# Case study: a three-helix minibinder on a lumazine-binding family protein

The target was a lumazine-binding family protein from Lysobacter, and the sequence used may be only one domain of it. The binder was a 92-residue minibinder. Every structure and every effect on binding described here was computed; none was measured at the bench.

Target sequence: MLASALVLLLPWCGAAAQAQAAPSPEANKLVPTASAEDYAAVRKVLDRYIEAGRQGKSELMRTAFLPQATIHGLAPDGSLSGGPIRSLFDYIDSAPAAKQLQAQIVSIEIVGSVAQVRVESDHWNGARYSDLFQLLKVGGEWKILSKIYHTH

Starting binder sequence: SLKSLFFESTDEINNVASSSNRDLRMELVKEFRTRLSKVFKKYDDDDDDDDDDDDDDDDDDRITLRMMKDFLFNRLDNLERQVQEEEEEEQQ

Co-folded model of the target and the binder:
């Protein structure tokens, strides 16, 4: 009974399993699989981002981002807004702490040294956002390279 | 300062959003839109002639200013929409 539960926890794409064919050993060796440690590390990076918003203190998020990181989204008139990540830090430090912020990490996808994360946020000083993050594992550490956002 | 303006405007808008009086909320939203339009128009007009434009810090400050404007006006747009939706629901 316990062995069957362990098989159900294997991190492989369930949508491809309709034929019940075992993946070939060579295919498994050629496709990097993310470890539980990688998922936990990526989650911690996003938790620093979320907590910085909750506290209104960009210093809590700065090490989560690469120096080259960027932030972009569309303004209410549909034009492109954003640029270097320092603008997010200055924005956060100018805003009230978002003490009622409700943020959910909805998905984490990791392939080798790259990752993609979706965060859904509500009550961010009265606003609702959908954020997509792209990350790189640099020198053994996961860091955000890009944030794009949709303002609801 | 601009930081103080953004902080205070964010708080004021959220206080207006929590009021149960729809007519007061709409009146305050209109007043905020007028006041904030004047403030941000002044910054747009002042950018034309005042400083050397080759400083990277100035570009980042403009981006941060735009993000503040986008936030505040989106909040006002959403509050107006909420009032309209509430009025339409009561008429049905």
């Amino acid at each position: 009974m316990l062995a069957s539960a362990l098989v159900l926890l294997l991190p492989w794409c369930g949508a491809a399993a309709q034929a019940q064919a075992a993946p070939s050993p060579e295919a498994n060796k050629l496709v990097p699989t993310a470890s539980a440690e990688d998922y936990a590390a990526v989650r911690k990076v996003l938790d620093r981002y979320i907590e910085a918003g909750r506290q209104g203190k960009s210093e809590l998020m700065r090490t989560a981002f690469l120096p080259q990181a960027t932030i972009h989204g569309l303004a209410p008139d549909g034009s492109l807004s954003g640029g270097p990540i320092r603008s997010l830090f200055d924005y956060i430090d100018s805003a009230p702490a978002a003490k009622q912020l409700q943020a959910q990490i909805v998905s984490i996808e990791i392939v080798g040294s790259v990752a993609q994360v979706r965060v859904e946020s509500d009550h961010w000083n009265g606003a609702r956002y959908s954020d997509l993050f792209q990350l790189l594992k640099v020198g053994g550490e996961w860091k955000i390279l890009s944030k794009i956002y949709h303002t609801h | 300062s601009l930081k103080s303006l953004f902080f205070e405007s964010t708080d004021e808008i959220n206080n207006v959003a929590s009021s149960s009086n729809r007519d007061l909320r709409m009146e305050l939203v209109k007043e905020f839109r007028t006041r904030l339009s004047k403030v941000f128009k002044k910054y747009d007009d002042d950018d034309d002639d005042d400083d050397d434009d080759d400083d990277d810090d100035d570009d980042d400050d403009r981006i941060t200013l735009r993000m503040m404007k986008d936030f505040l006006f989106n909040r006002l747009d959403n509050l107006e929409r909420q009032v309209q939706e509430e009025e339409e629901e009561e008429q049905q």

## The site and the starting interface

The target offered a mixed surface. One helix carried Arg86, Asp90, Tyr91, Asp93 and Ser94, so opposite charges sat close to an aromatic ring. Beside it lay a loop with Ala95 and Pro96, strands with small and polar residues such as Ala75, Ser79 and Ser81, and exposed backbone at Asn125, Gly126 and His152.

The binder met this surface with its first and third helices. In helix 1, Phe6 and Phe7 lay against the target's Tyr91, Ala95 and Pro96. In helix 3, Asp57 and Asp60 paired with the target's Arg86, while residues from Ile63 to Asn78 ran across the strands. Helix 2 made no steady contact with the target.

Mutations were tried in groups of three, each group on the baseline, meaning the best design so far.

## D56F + D70H + N78D

All three mutations fell in helix 3. Asp56 had no steady target contact. Asp70 packed against the target's Ala75 and Pro76 and hydrogen-bonded to Ser81, and the side chain of Asn78 hydrogen-bonded to the backbone of His152.

After D56F + D70H + N78D, the binder was predicted to bind far more loosely, and the starting design remained the baseline. The mutant did not settle into a reliable modelled position, so its new contacts could not be read. One possible reason is that D70H removed a negative charge from a site where Asp70 had a polar partner.

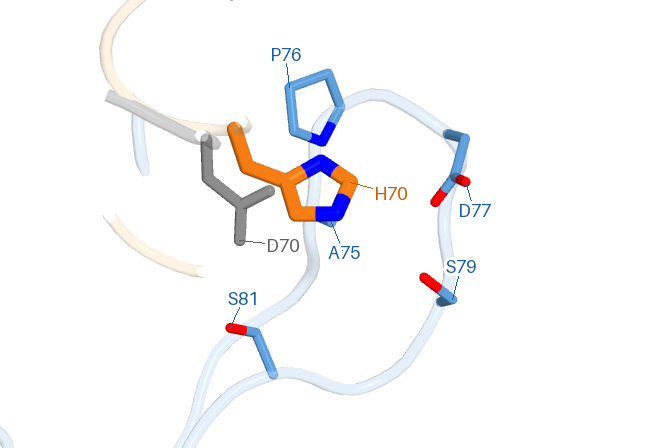
D70H, with the original side chain in gray, the new one in orange and the target's Ala75, Pro76, Asp77, Ser79 and Ser81 in blue, laid onto the earlier design's pose. Here and below, any dashes link polar atoms that lie close in one sampled model; the text goes by what most predictions agree on, which may be fewer bonds.

## T64S + M67L + R75Y

These positions also lay in helix 3. Thr64 hydrogen-bonded through its side chain to the backbone of the target's Ser87 and packed on Asp90 and Tyr91. Met67 covered Ser87, Leu88 and Tyr91. Arg75 hydrogen-bonded to the backbone of Gly126 and lay against Gly126 and Ala127.

What the T64S + M67L + R75Y mutant was predicted to do to binding, relative to the baseline, was reduce it by a large margin. The starting design was kept. The whole binder shifted: Ser64 now bonded to Asp90, Leu67 touched Ile71 and Ser87, and Tyr75 moved to Pro96 and Asn125. Phe6 lost Tyr91 and Ala95. Tyrosine lacks arginine's positive charge, which may have contributed, but the three mutations cannot be separated.

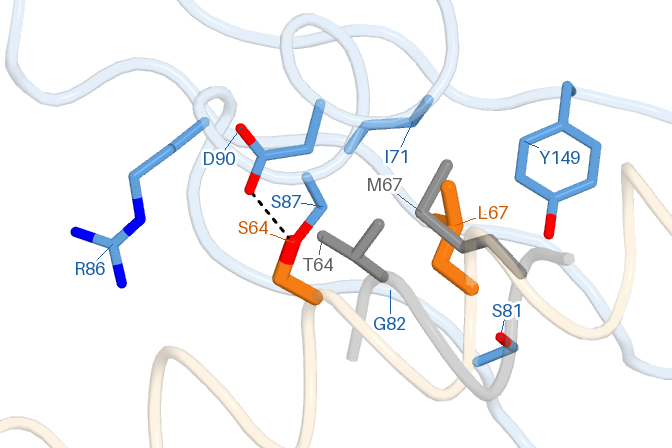
M67L and T64S beside the target's Ile71, Ser81, Gly82, Arg86, Ser87, Asp90 and Tyr149.

## D55S + D59Q + D60N

This mutant thinned the acidic stretch leading into helix 3. Asp55, in the loop, and Asp59 had no steady target contact. Asp60 packed on the target's Arg86, formed a salt bridge with it, and hydrogen-bonded through its own backbone to Ser87.

Calculations indicated that D55S + D59Q + D60N favored complex formation with the target, and this mutant became the baseline. Asn60 gave up the salt bridge but still packed on Arg86, and its side chain hydrogen-bonded to Ser87, to that residue's backbone, and to Asp90. A likely reason is that neutral asparagine can sit beside the target's Asp90 without repelling it. Ser55 and Gln59 still touched nothing steadily.

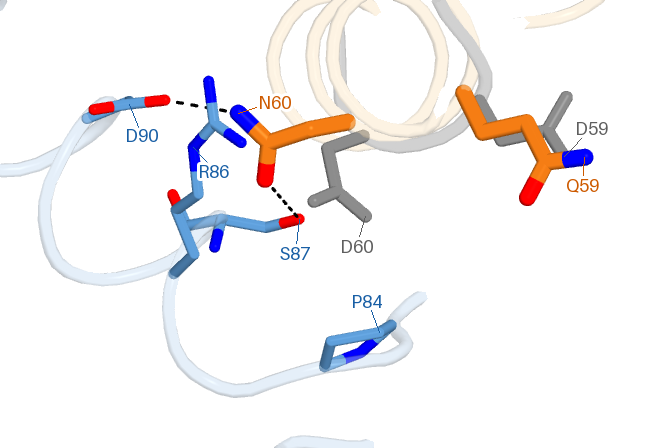
D60N and D59Q near the target's Pro84, Arg86, Ser87 and Asp90.

## F7E + N60D + R75F

Phe7, in helix 1, packed on the target's Ala95 and Pro96. Asn60 held Arg86, Ser87 and Asp90 as just described, and N60D restored the original aspartate. Arg75 bonded to the backbone of Gly126 and packed on Gly126 and Ala127.

Here is what F7E + N60D + R75F was predicted to do to this binder: it lowered affinity severely. The baseline did not change. No dependable placement emerged, so the new contacts are unknown. F7E put a charge where a greasy ring had been and R75F did the reverse, so either mismatch could have contributed.

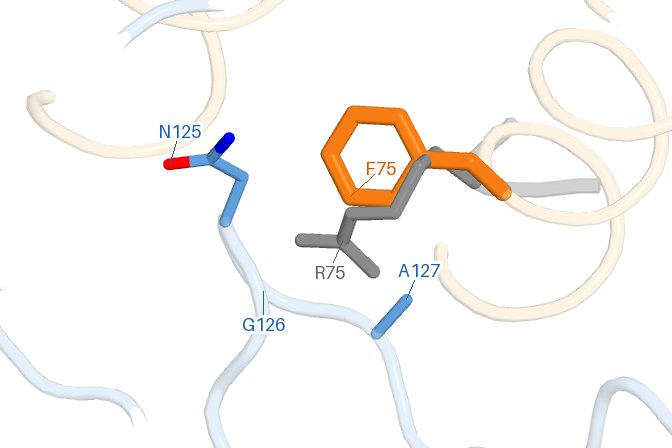
R75F beside the target's Asn125, Gly126 and Ala127, laid onto the earlier design's pose.

## F32L + T64V + N74Q

Phe32, in helix 2, had no steady target contact. In this baseline Thr64 packed on the target's Asp90 and Tyr91, and Asn74 packed on Thr151.

Entry type: mutant. Change: F32L + T64V + N74Q. Predicted verdict: neutral for binding, so the baseline stayed in place. Val64 moved to Ser87, Gln74 kept Thr151, and Leu32 still touched nothing. Asn14 lost its hydrogen bond to the backbone of Asn125, while Arg75 gained one there. Valine is close to threonine in size, which probably made that exchange easy to absorb.

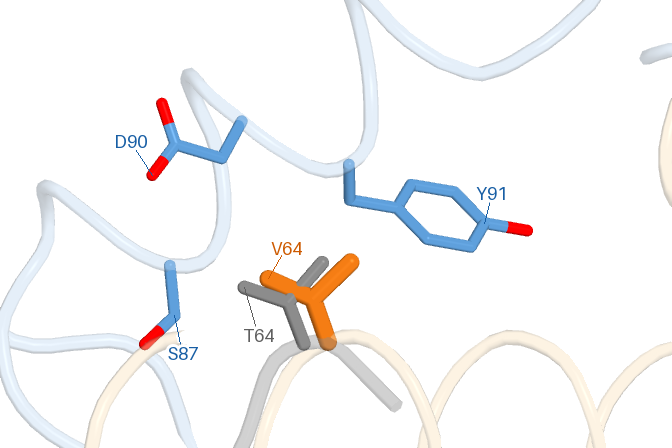
T64V beside the target's Ser87, Asp90 and Tyr91.

## N14M + I63V + F71L

Asn14, in helix 1, used its side chain to hydrogen-bond to the backbone of the target's Asn125. Ile63 packed on Gly82 and Ser87, and Phe71 on Tyr91, Asn125 and Ala127.

The model suggested that N14M + I63V + F71L strongly hindered recognition of the target, and the baseline was retained. Met14 packed on Asn125 without the hydrogen bond, Val63 kept both of its neighbors, and Leu71 reached Tyr91 and Tyr129 but left Asn125 and Ala127. The loss of an aromatic ring at position 71 is a plausible contributor, though not an isolated one.

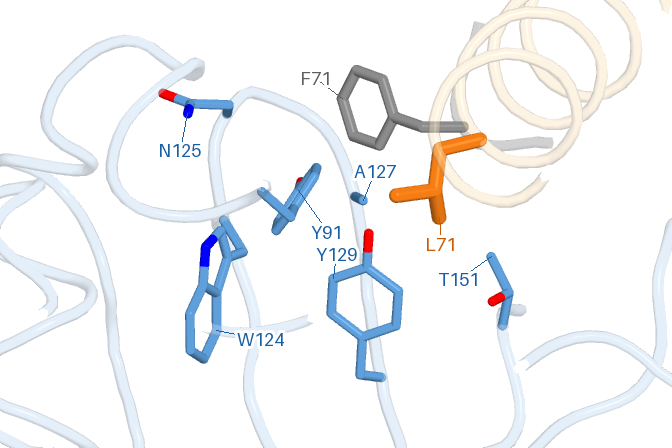
F71L among the target's Tyr91, Trp124, Asn125, Ala127, Tyr129 and Thr151.

## F6V + R66W + M67F

Phe6 packed on the target's Tyr91, Ser94 and Ala95. Arg66 formed a salt bridge with the target's Asp77 and a hydrogen bond to Ser79. Met67 packed on Ser87 and Tyr91.

After F6V + R66W + M67F, the binder was predicted to bind much more loosely, leaving the baseline as it was. Val6 lost Ala95, and Trp66 made only marginal contact with Ser81. Phe67 actually spread further, over Ile71, Ser87, Tyr91 and Tyr149. Tryptophan carries no charge to pair with Asp77, which may explain part of the loss.

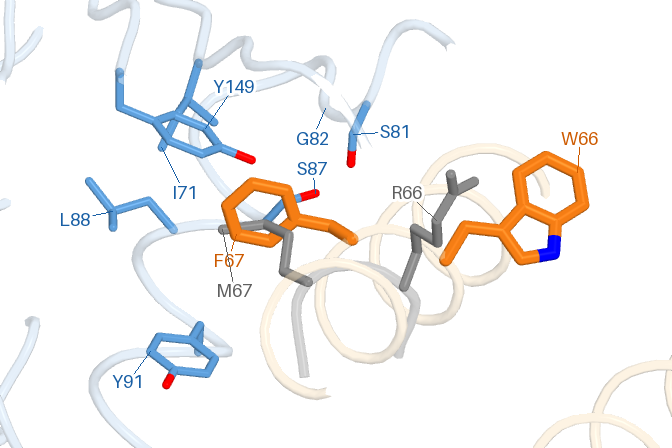
M67F and R66W among the target's Ile71, Ser81, Gly82, Ser87, Leu88, Tyr91 and Tyr149.

## F6L + D57E + I63Y

Phe6 again packed on the target's Tyr91, Ser94 and Ala95. Asp57 formed a salt bridge with Arg86, and Ile63 packed on Gly82 and Ser87.

What the F6L + D57E + I63Y mutant was predicted to do to binding, relative to the baseline, was reduce it heavily. It was not carried forward. Leu6 kept Tyr91 and Ala95, Glu57 kept the salt bridge, and Tyr63 exchanged Ser87 for Gly83 and Pro84 while holding Gly82. Phe7 lost Ala95. These modest changes do not account for so large a drop.

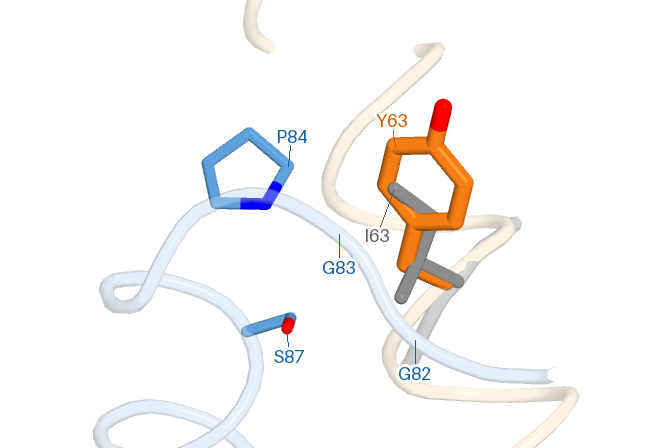
I63Y beside the target's Gly82, Gly83, Pro84 and Ser87.

## F7T + R66K + M68V

Phe7 packed on the target's Ala95 and Pro96. Arg66 held Asp77 and Ser79, and Met68 packed on Tyr91.

Calculations indicated that F7T + R66K + M68V favored complex formation with the target, and this mutant became the new baseline. Thr7 only grazed Ser94 and Pro96, but Phe6 now reached Pro96, Leu2 packed on Ser94, and Lys3 gained a hydrogen bond to the backbone of Ala95. Lys66 bonded to Ser79 and Ser81, and Val68 stayed on Tyr91. Lysine preserved the positive charge at position 66, which probably helped it substitute for arginine; the gain itself belongs to the group.

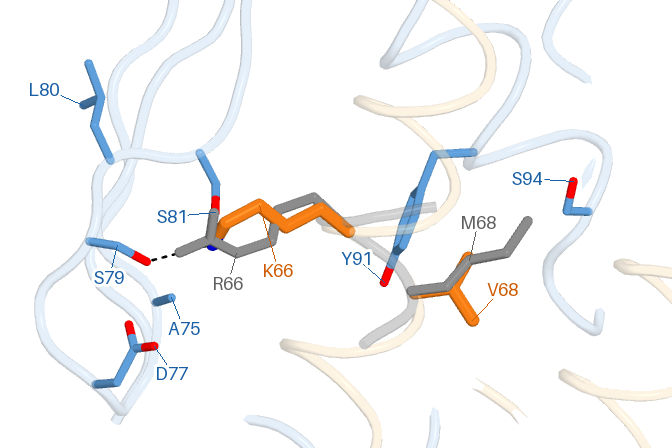
R66K and M68V among the target's Ala75, Asp77, Ser79, Leu80, Ser81, Tyr91 and Ser94.

## F6H + T10V + F71H

Phe6 now packed on the target's Tyr91, Ser94, Ala95 and Pro96. Thr10, also in helix 1, packed on Pro96, and Phe71 on Asn125 and Ala127.

Here is what F6H + T10V + F71H was predicted to do to this binder: it kept affinity about the same. The baseline was therefore unchanged. His6 lost Pro96 but hydrogen-bonded to Ser94, Val10 stayed on Pro96, and His71 packed on Tyr91 and Asn125 and bonded to the latter's backbone. Histidine is also aromatic, which may be why both rings could be exchanged.

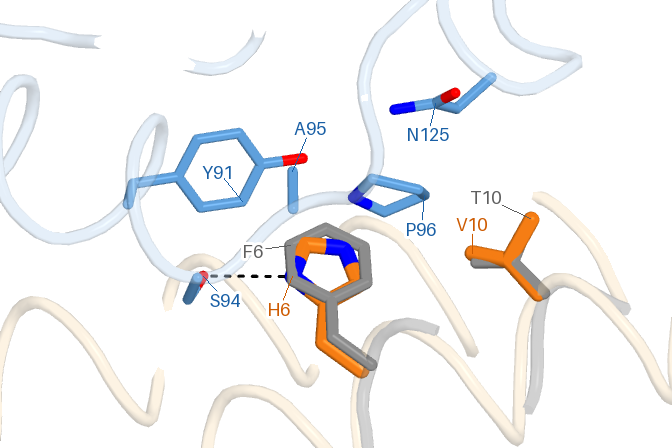
F6H and T10V beside the target's Tyr91, Ser94, Ala95, Pro96 and Asn125.

## T10V + N74Q + D77I

Thr10 packed on the target's Pro96. Asn74 packed on Thr151 and hydrogen-bonded through its side chain to the backbone of His152. The binder's own Asp77 made only slight contact with the target's Pro76.

Entry type: mutant. Change: T10V + N74Q + D77I. Predicted verdict: neutral for binding, with no new baseline. Val10 touched Pro96 and Asn125, Gln74 packed on Pro76 and Thr151 without the hydrogen bond, and Ile77 packed on Pro76. Greasy isoleucine suits a proline neighbor, which may have offset the bond lost at position 74.

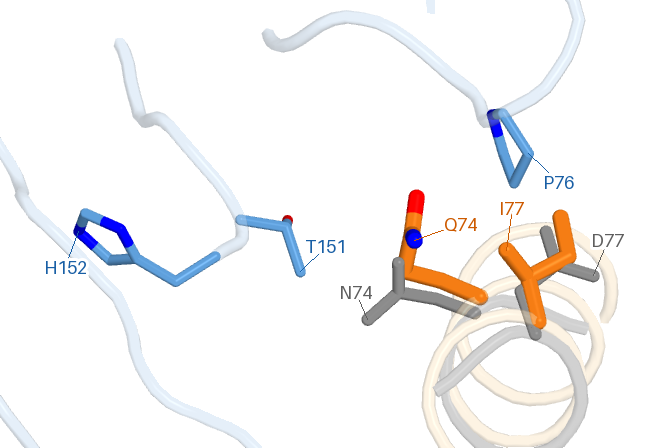
N74Q and D77I near the target's Pro76, Thr151 and His152.

## V39I + R62K + T64V

Val39, in helix 2, and Arg62, in helix 3, had no steady target contact. Thr64 packed on the target's Asp90 and Tyr91.

The model suggested that V39I + R62K + T64V did not appreciably affect recognition of the target, and the baseline stood. Val64 kept Asp90 and Tyr91 and added Ser87, while Asn60 lost its side-chain hydrogen bond to Ser87. Ile39 and Lys62 remained out of contact. All three mutations were conservative in size or charge, consistent with the small effect.

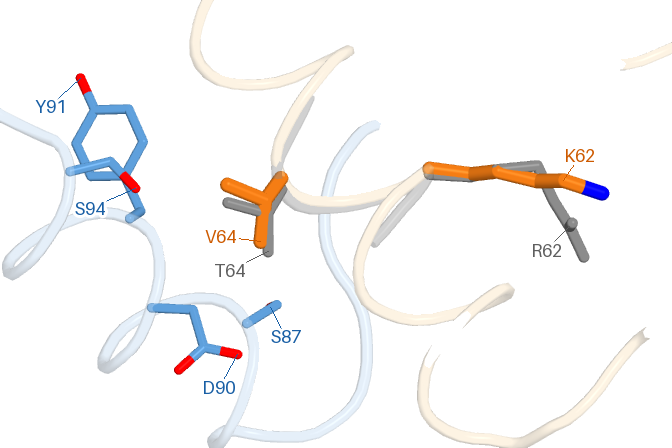
T64V and R62K near the target's Ser87, Asp90, Tyr91 and Ser94.

## K3H + F6H + D70Y

Lys3 hydrogen-bonded through its side chain to the backbone of the target's Asp93 and Ala95 and packed on Ser94. Phe6 covered Tyr91, Ser94, Ala95 and Pro96. Asp70 packed on Ala75 and Pro76 and bonded to Ser81.

After K3H + F6H + D70Y, the binder was predicted to bind far more loosely, and the baseline was kept. Its position on the target could not be modelled reliably. F6H had been tolerated in another group, so K3H and D70Y draw more suspicion. Tyrosine is much bulkier than aspartate and has no negative charge, either of which could have disturbed position 70.

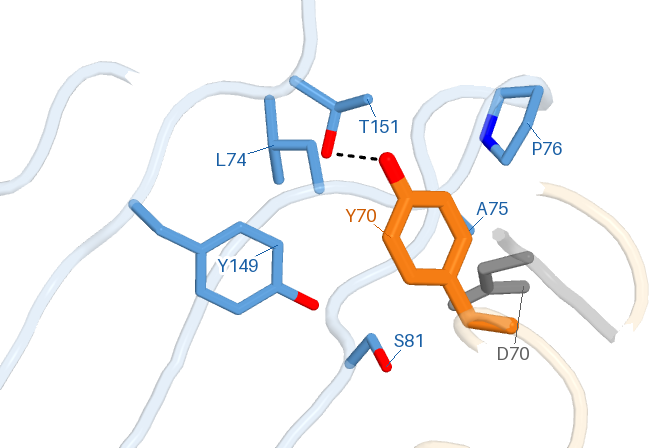
D70Y among the target's Leu74, Ala75, Pro76, Ser81, Tyr149 and Thr151.

## N60D + F71L + N74D

Asn60 packed on the target's Arg86 and bonded to Ser87 and Asp90. Phe71 packed on Asn125 and Ala127, and Asn74 on Thr151, with a hydrogen bond to the backbone of His152.

What the N60D + F71L + N74D mutant was predicted to do to binding, relative to the baseline, was reduce it greatly, so it was set aside. Asp60 regained the salt bridge with Arg86 but lost its bonds to Ser87 and Asp90. Leu71 moved to Tyr91 and Tyr149, and Asp74 to Pro76. Renewed negative charge near Asp90 is one plausible cause among the three mutations.

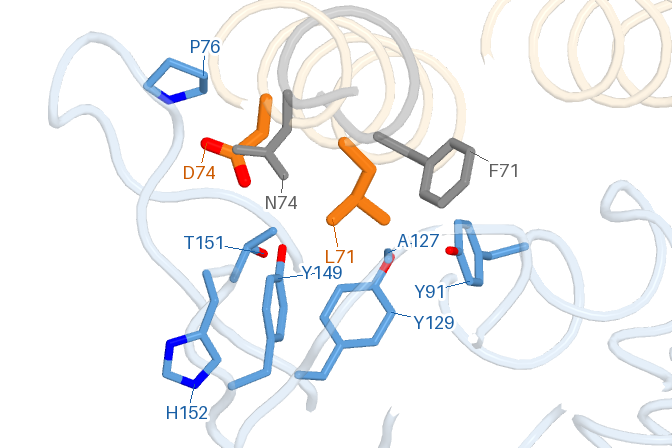
F71L and N74D among the target's Pro76, Tyr91, Ala127, Tyr129, Tyr149, Thr151 and His152.

## F71V + D77E + N78I

Phe71 packed on the target's Asn125 and Ala127. The binder's Asp77 lightly touched Pro76, and Asn78 hydrogen-bonded to the backbone of His152.

Calculations indicated that F71V + D77E + N78I disfavored complex formation with the target, a plain loss rather than a drastic one. The baseline held. Val71 touched only Tyr91, Glu77 matched Asp77's light contact, and Ile78 merely brushed Gly126 and His152. Isoleucine's side chain cannot hydrogen-bond, which probably cost the contact with His152.

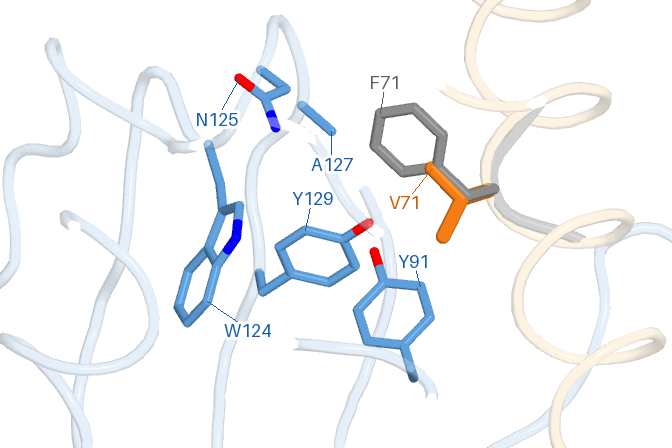
F71V among the target's Tyr91, Trp124, Asn125, Ala127 and Tyr129.

## L2R + I63V + D70E

Leu2, near the start of helix 1, packed on the target's Ser94. Ile63 packed on Gly82 and Ser87, and Asp70 held Ala75, Pro76 and Ser81.

Here is what L2R + I63V + D70E was predicted to do to this binder: it lowered affinity sharply. The baseline again remained. With no trustworthy pose, the new contacts stayed unknown. Glutamate keeps aspartate's charge but is longer, so size may matter at position 70, although L2R could equally have been responsible.

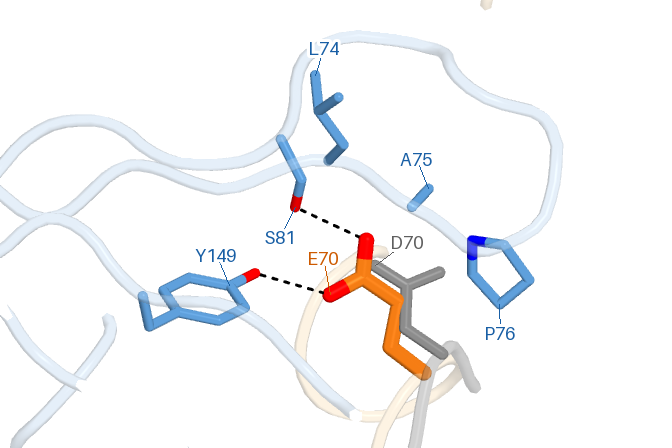
D70E among the target's Leu74, Ala75, Pro76, Ser81 and Tyr149.

## The final design

The best design overall was the F7T + R66K + M68V mutant, which also carried D55S + D59Q + D60N. It was predicted to bind far better than the starting design, through a confidently modelled interface.

Final binder sequence: SLKSLFTESTDEINNVASSSNRDLRMELVKEFRTRLSKVFKKYDDDDDDDDDDDSDDDQNDRITLKMVKDFLFNRLDNLERQVQEEEEEEQQ

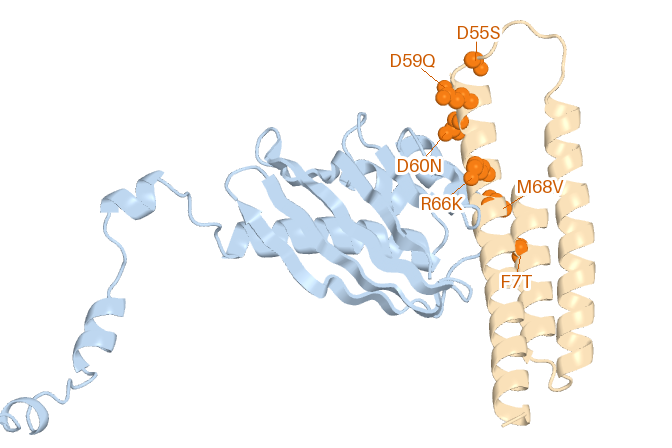
The whole final complex, with the target in pale blue, the binder in pale orange and the side chains that differ from the start as orange spheres.

## What this target wants from a binder

The predictions favored a helix 1 that placed Leu2, Lys3 and Phe6 along the target's Ser94 to Pro96. An aromatic side chain looked best at position 6: histidine was tolerated in one group, while valine and leucine appeared only in weakened mutants. Position 7 could shrink to threonine, and position 10 accepted valine.

In helix 3, the predictions favored neutral asparagine at position 60, beside Arg86, Ser87 and Asp90; both groups that restored aspartate fared much worse. Position 66 suited a positively charged residue facing Ser79 and Ser81, and position 71 an aromatic ring, since histidine was tolerated but leucine and valine came with losses. Valine served at positions 64 and 68, and glutamine at 74.

Asp70 is best left alone: histidine, tyrosine and glutamate there all came in groups without a reliable pose. Keeping Ile63, Met67, Arg75 and Asn78 is also prudent, because every group that altered them was predicted to bind worse. Those mutations always came with others, so this is caution, not proof. The main things to avoid are extra negative charge near Asp90, loss of the ring at position 71, and loss of the polar side chain at position 78 that reaches the backbone of His152.